Comparing minibinder variants against a Caudoviricetes receiver domain protein

The target is a cyclic-phosphate processing Receiver domain-containing protein from Caudoviricetes. Its binding site spans helices and neighbouring loops, mixing hydrophobic side chains with charged ones.

Target sequence: MKVYIDDIRDPKKYLTPEQADGIVWIKEAWNARNFLVEHESVIEVLHLDNYLDDELITGTDIFFMVAGETIWGDRSEWANLKTIYLHSSDTDVIEKLMKYKDELQTAGVELIDNHQERNY

Starting minibinder, 70 residues: QSRLATEKNRNAAQRLINAYEKFLKSAGASPETMKIFEELKEAAEKSTEVRPIFETVKKIQELLYGVPVQ

Here is the predicted structure of the unmutated complex.
């Protein structure tokens, strides 16, 4: 299963056709968090934005929910996770989360910085 | 709106808290940090709603940022 969490950007317009094929678009932060918990064992690809128009939950919090268990816990619940894409335009967020790239790679998860799409 | 946490939601939170505990111990977290962690872990275990559980887990996540590497 491929999951795309972004409150604004349509994955059919933002991603390649191959990436977007069959992707589940979730726009609301709490629905996204609950969906990931309910479907954790079958998720292979996760696309994250940081700012999700929510007062409490960001993509950073969702990232650590997934990556924390994958890196420091038992990987069995996220056993099918292969790739995390970061789509945030916030360079401080990207820099902070990309520090975990090597640890995620050791756990079998590729962390990809894909924030290059911002045009002002 | 707060909602009651499902069994699956509570189990996922508990697994993540256990993962954070492993990191804190291996990184040599201070006794003061571990005391705060244990209090937050207990608070999360007693919570019955999704939002308070998430808020507590987020506070534990923030402890990870302050732990010096030995």
């Amino acid at each position: 299963m491929k999951v795309y969490i972004d409150d604004i950007r349509d994955p059919k317009k933002y991603l390649t056709p191959e990436q977007a094929d069959g992707i589940v678009w979730i726009k609301e932060a709490w629905n996204a968090r609950n969906f990931l918990v309910e479907h954790e064992s079958v998720i292979e690809v996760l696309h994250l934005d940081n700012y999700l128009d929510d007062e409490l939950i960001t993509g950073t919090d969702i990232f650590f929910m997934v990556a924390g268990e994958t890196i420091w816990g038992d990987r069995s619940e996220w056993a099918n996770l292969k790739t995390i894409y970061l789509h945030s335009s916030d360079t401080d967020v990207i820099e902070k989360l990309m520090k975990y790239k090597d640890e995620l790679q050791t756990a079998g998860v590729e962390l990809i910085d894909n924030h290059q799409e911002r045009n002002y | 709106q707060s909602r009651l946490a499902t069994e699956k939601n509570r189990n996922a939170a508990q697994r993540l808290i256990n993962a954070y505990e492993k990191f804190l111990k291996s990184a040599g977290a201070s006794p003061e940090t571990m005391k705060i962690f244990e209090e937050l872990k207990e608070a999360a275990e007693k919570s019955t709603e999704v939002r308070p559980i998430f808020e507590t887990v987020k506070k534990i996540q923030e402890l990870l940022y302050g732990v010096p590497v030995q």

The binder's first helix lies along target Val37, Met65, Glu69 and Trp72, while its third helix meets target Trp30, Leu56, Asp61 and Phe64. Every structure and binding outcome here is computed rather than measured. Each round makes swaps in the baseline, the best binder so far, and is judged against it.

Would you expect Asn9 to Trp with Ala19 to Phe to loosen the binder's hold?

Prediction: Yes, greatly, so the start remains the baseline. In the first helix, Asn9 hydrogen-bonds to target Arg33 and Ala19 rests against target Trp72. The variant cannot be placed reliably, so crowding by the larger rings is only a guess.

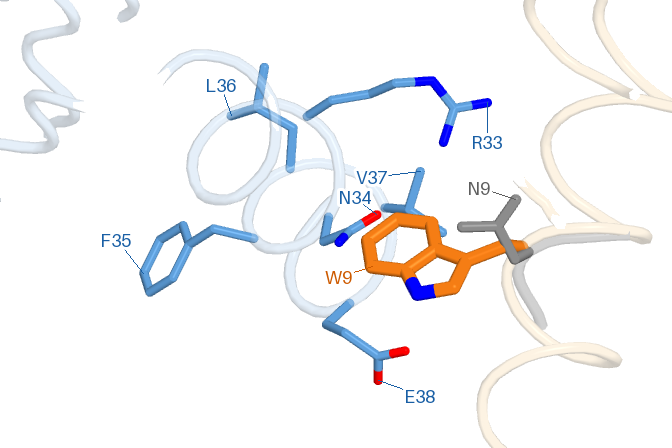
Asn9 to Trp, overlaid on the earlier pose near target Arg33 and Val37, with the old side chain gray, the new one orange and target residues blue. In every panel, a dashed line is a polar contact in that particular model; a bond that most other predictions lack is treated as absent in the text.

Does Leu16 to Tyr with Phe23 to Asp hurt or help binding?

Prediction: It hurts badly. Binder Leu16 lies against target Met65 and Gly68, and binder Phe23 against target Trp72. No dependable pose emerges after the swaps. This largely nonpolar stretch may tolerate extra bulk or a negative charge poorly.

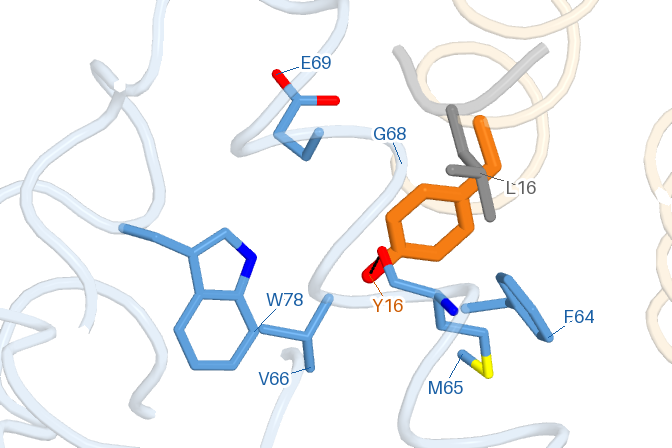
Leu16 to Tyr beside target Met65, Gly68 and Glu69.

Suppose Lys58 to Val were present. Would this be a poorer binder?

Prediction: Yes, a poorer one. From the third helix, Lys58 forms a salt bridge with target Asp61 and a hydrogen bond to the backbone of target Leu56. Valine still touches the aspartate but makes neither bond, which probably outweighs the polar contacts gained elsewhere.

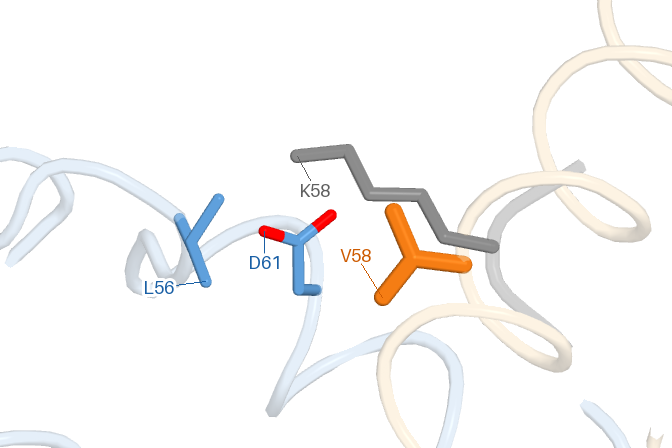
Lys58 to Val with target Leu56 and Asp61.

Claim: the Ala12 to Phe variant binds better than the baseline. Agree or disagree?

Prediction: Agree, and it becomes the baseline. Alanine, in the first helix, touches only target Val37, whereas the ring reaches target Arg33, Ile57 and Met65, probably burying more nonpolar surface. The pose shifts too: binder Leu16 and Tyr20 meet target Asp61, while binder Lys8 leaves target Val37 and Glu38.

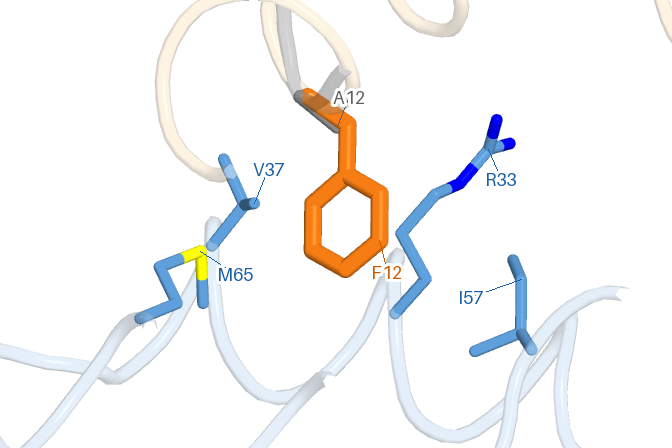
Ala12 to Phe among target Arg33, Val37, Ile57 and Met65, with the old binder overlaid on the new pose.

I only have budget for variants that improve binding. Does Arg15 to Thr with Phe23 to Leu qualify?

Prediction: It doesn't; binding falls sharply. Binder Arg15 forms salt bridges with target Glu40 and Glu69, and binder Phe23 now nestles among target Phe64, Ala67, Gly68, Trp72 and Tyr100. The variant has no trustworthy pose, but losing both charge and ring plausibly removes two anchors.

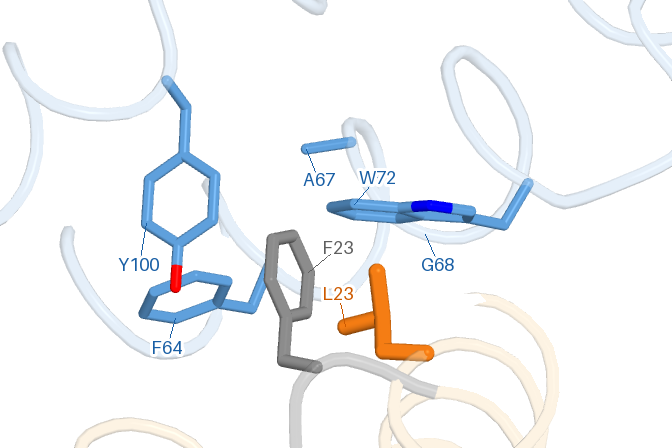
Phe23 to Leu near target Phe64, Trp72 and Tyr100.

What is the verdict on Arg15 to Lys with Glu55 to Phe?

Prediction: Detrimental. Lysine keeps the contact with target Met65 and the bridge to target Glu69, but loses target Glu40. In the third helix, Phe55 leans on target Leu56, which glutamate only grazed. Arginine's broader charged group may suit the paired acids better, though neither swap is tested alone.

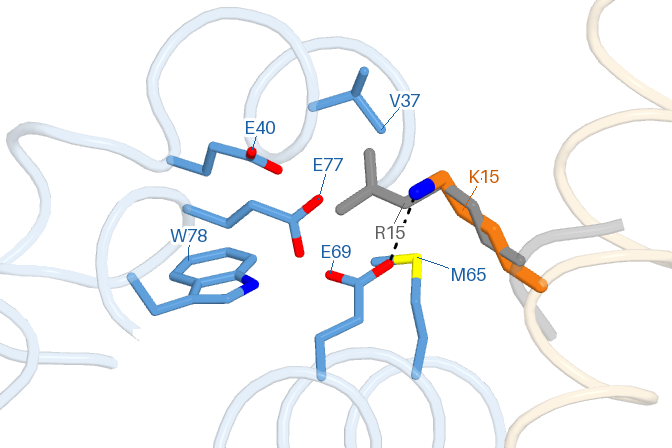
Arg15 to Lys with target Glu40, Met65 and Glu69.

Would you expect Gln61 to Leu to loosen the hold?

Prediction: Yes, it loosens. Binder Gln61, in the third helix, hydrogen-bonds to target Asp61; leucine merely touches that residue and target Phe64. The pose moves, pulling binder Phe12 off target Arg33, Ile57 and Met65. A polar partner for the aspartate may help keep the binder seated.

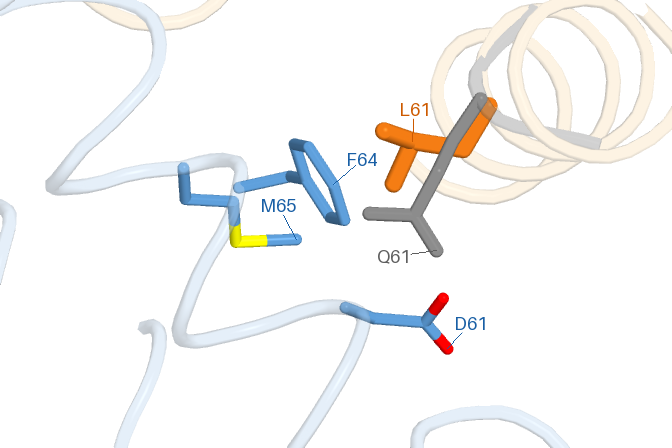
Gln61 to Leu near target Asp61 and Phe64, with the old binder overlaid on the new pose.

Does Ala19 to Phe with Val50 to Trp hurt or help?

Prediction: It hurts greatly. Binder position 19 trades target Met65 for Gly68 and Glu69, and position 50, in the third helix, trades target Trp30 for Leu56. Binder Tyr20 also loses its hydrogen bond to target Asp61. Either ring may be too bulky for its place.

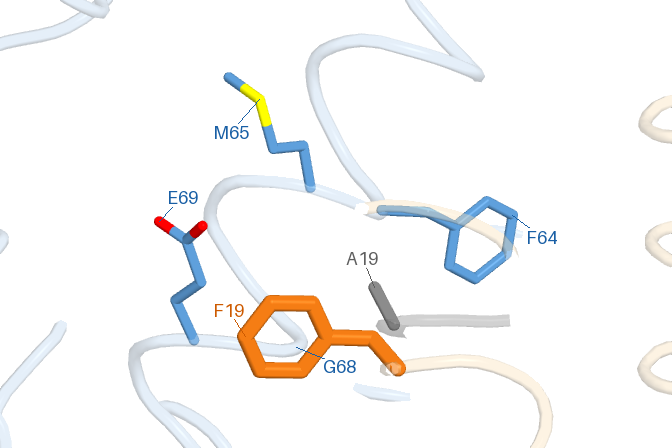
Ala19 to Phe beside target Met65, Gly68 and Glu69.

Suppose Arg51 to Lys and Tyr65 to Arg were present. Would the binder be poorer?

Prediction: No, about as good as before, and the baseline stays. Both sit in the third helix. Lysine preserves arginine's contact with target Leu56, while Arg65 gives up tyrosine's contacts with target Phe64 and Lys96 and finds no lasting partner. That tyrosine appears dispensable.

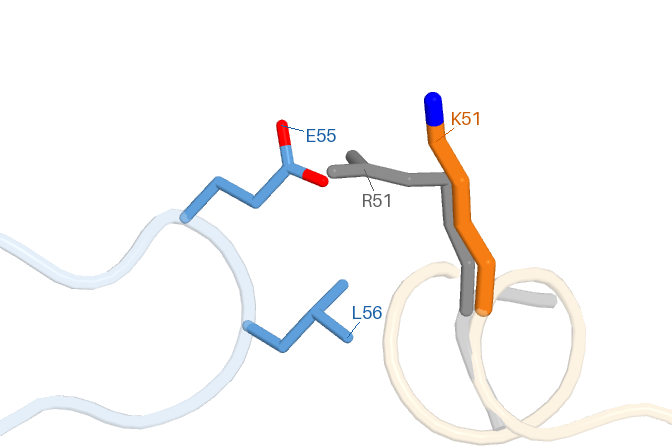
Arg51 to Lys with target Glu55 and Leu56.

Claim: Asn9 to Asp with Gln61 to Arg beats the baseline. Agree or disagree?

Prediction: Agree, it binds better, and both swaps carry forward. Binder Asp9 forms a salt bridge with target Arg33, which asparagine only brushed. Binder Arg61 replaces a hydrogen bond to target Asp61 with a salt bridge. Pairing opposite charges probably explains the gain, though each swap's share is unknown.

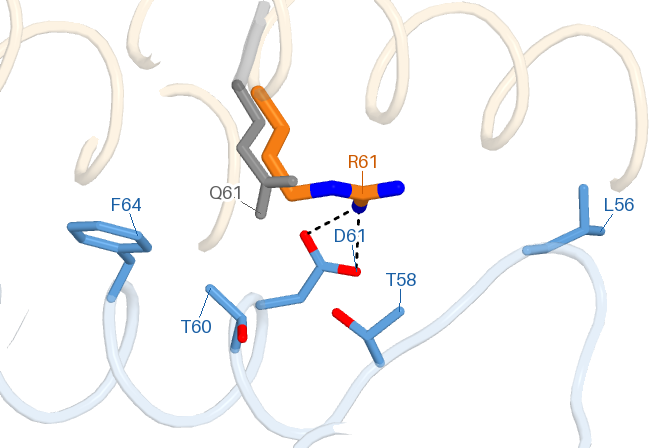
Gln61 to Arg near target Thr60, Asp61 and Phe64.

On a budget reserved for improved binding, does Tyr20 to Arg with Val50 to Phe qualify?

Prediction: It doesn't; binding goes down. In the first helix, Arg20 turns tyrosine's hydrogen bond with target Asp61 into a salt bridge and still touches target Phe64. Binder Phe50, like valine, meets target Trp30. These contacts don't explain the decline, though packing lost by binder Phe23, Phe54 and Tyr65 might.

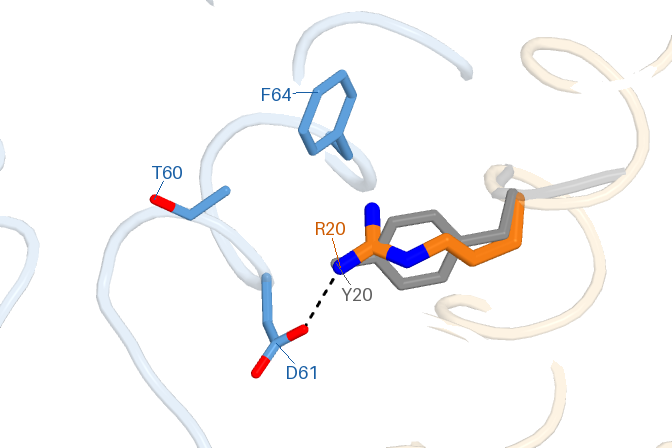
Tyr20 to Arg with target Thr60, Asp61 and Phe64.

What is the verdict on Lys8 to Glu with Tyr65 to Leu?

Prediction: Neutral, so the baseline stands. In the first helix, position 8 exchanges packing against target Arg33 for a backbone hydrogen bond with it. Binder Leu65 stays against target Phe64 and makes a similar exchange at target Lys96. The trades appear roughly even.

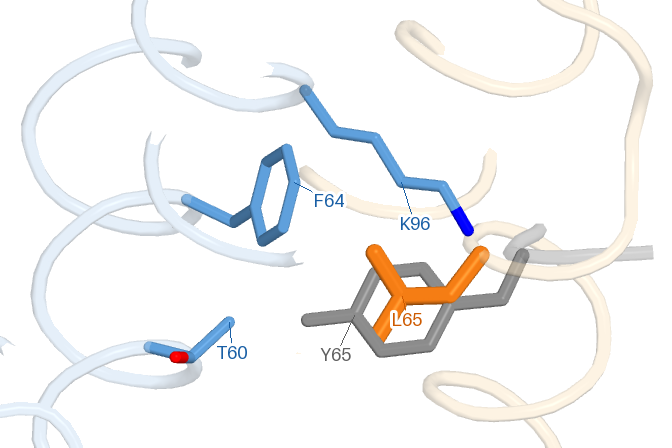
Tyr65 to Leu beside target Thr60, Phe64 and Lys96.

Would you expect Phe23 to Leu with Arg61 to Lys to loosen the hold?

Prediction: Yes, it loosens. Leucine retains target Phe64, Trp72 and Tyr100 but loses target Ala67, Gly68 and Ile71. Lysine keeps the bridge to target Asp61 and adds hydrogen bonds to target Thr58 and Thr60. An underfilled pocket is the likelier cause, although the pairing leaves that unproven.

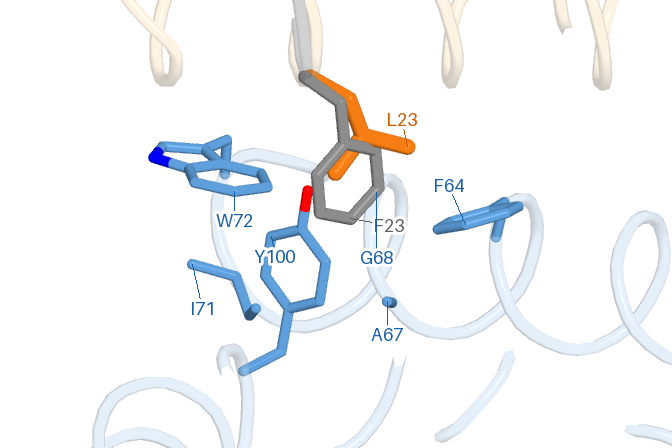
Phe23 to Leu among target Phe64, Ala67, Gly68, Ile71, Trp72 and Tyr100.

Does Tyr65 to Leu with Pro68 to Leu hurt or help?

Prediction: It helps, and both swaps join the baseline. Binder Leu65 keeps target Phe64 but releases target Lys96. At the third helix's end, where proline had no stable partner, Leu68 lies against target Lys96 and Tyr100 and makes a backbone hydrogen bond with target Lys99. This added foothold may explain the gain, but neither swap is isolated.

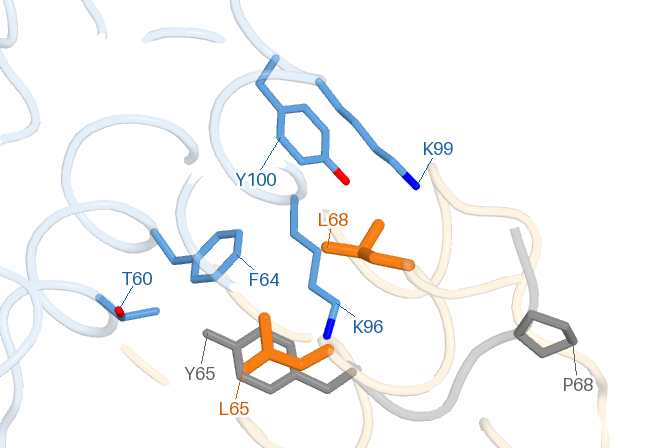
Tyr65 to Leu and Pro68 to Leu near target Phe64, Lys96, Lys99 and Tyr100.

Suppose Tyr20 to Trp and Leu65 to Phe were present. Would the binder be poorer?

Prediction: Yes, far poorer. Tryptophan touches target Asp61 and Phe64 but lacks tyrosine's hydrogen bond to the aspartate. Binder Phe65 keeps target Phe64 and adds target Thr60 and Lys96, yet binder Phe23, Arg61 and Leu68 each lose some contact. The larger rings may displace their neighbours.

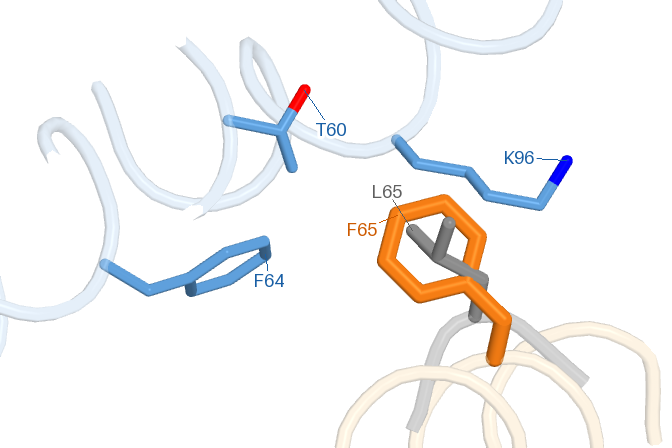
Leu65 to Phe with target Thr60, Phe64 and Lys96.

Claim: Leu16 to Ile with Arg51 to Val binds better than the baseline. Agree or disagree?

Prediction: Disagree; it's about equal, and neither swap is kept. Isoleucine meets target Asp61 and Met65 as leucine does. Valine trades arginine's salt bridge with target Glu55 for contact with target Leu56, suggesting that this bridge is not essential.

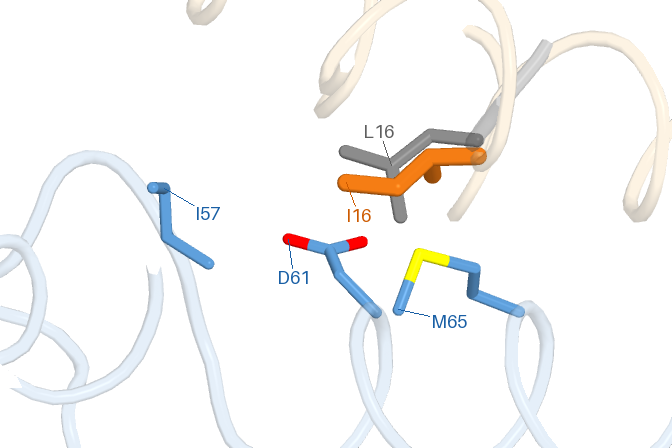
Leu16 to Ile beside target Ile57, Asp61 and Met65.

The best design overall carries Asn9 to Asp, Ala12 to Phe, Gln61 to Arg, Tyr65 to Leu and Pro68 to Leu. It is predicted to bind far better than the start, with a confidently modelled interface.

Its sequence: QSRLATEKDRNFAQRLINAYEKFLKSAGASPETMKIFEELKEAAEKSTEVRPIFETVKKIRELLLGVLVQ

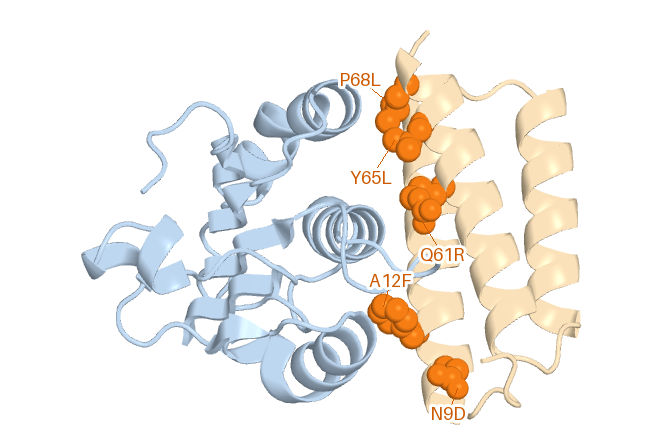
The final complex, with the target pale blue, the binder pale orange and side chains that differ from the start as orange spheres.

What does this target want from a binder?

The predictions favor phenylalanine at binder position 12, against target Arg33, Ile57 and Met65, and at position 23, in the pocket around target Phe64 and Trp72. They also favor complementary polar groups: binder Asp9 for target Arg33, binder Arg15 for target Glu40 and Glu69, and binder Tyr20 and Arg61 for target Asp61. Along the third helix, Val50 and Phe54 cover target Trp30, while Leu65 and Leu68 extend the nonpolar contact from target Phe64 to Tyr100. Binder position 51 appears tolerant.

The predictions disfavor replacing binder Arg15 or Phe23, putting large rings at positions 9, 16, 19 or 50, and giving up polar bonds to target Asp61 for nonpolar contact. Most of these preferences come from paired swaps, so their assignment to single positions is tentative.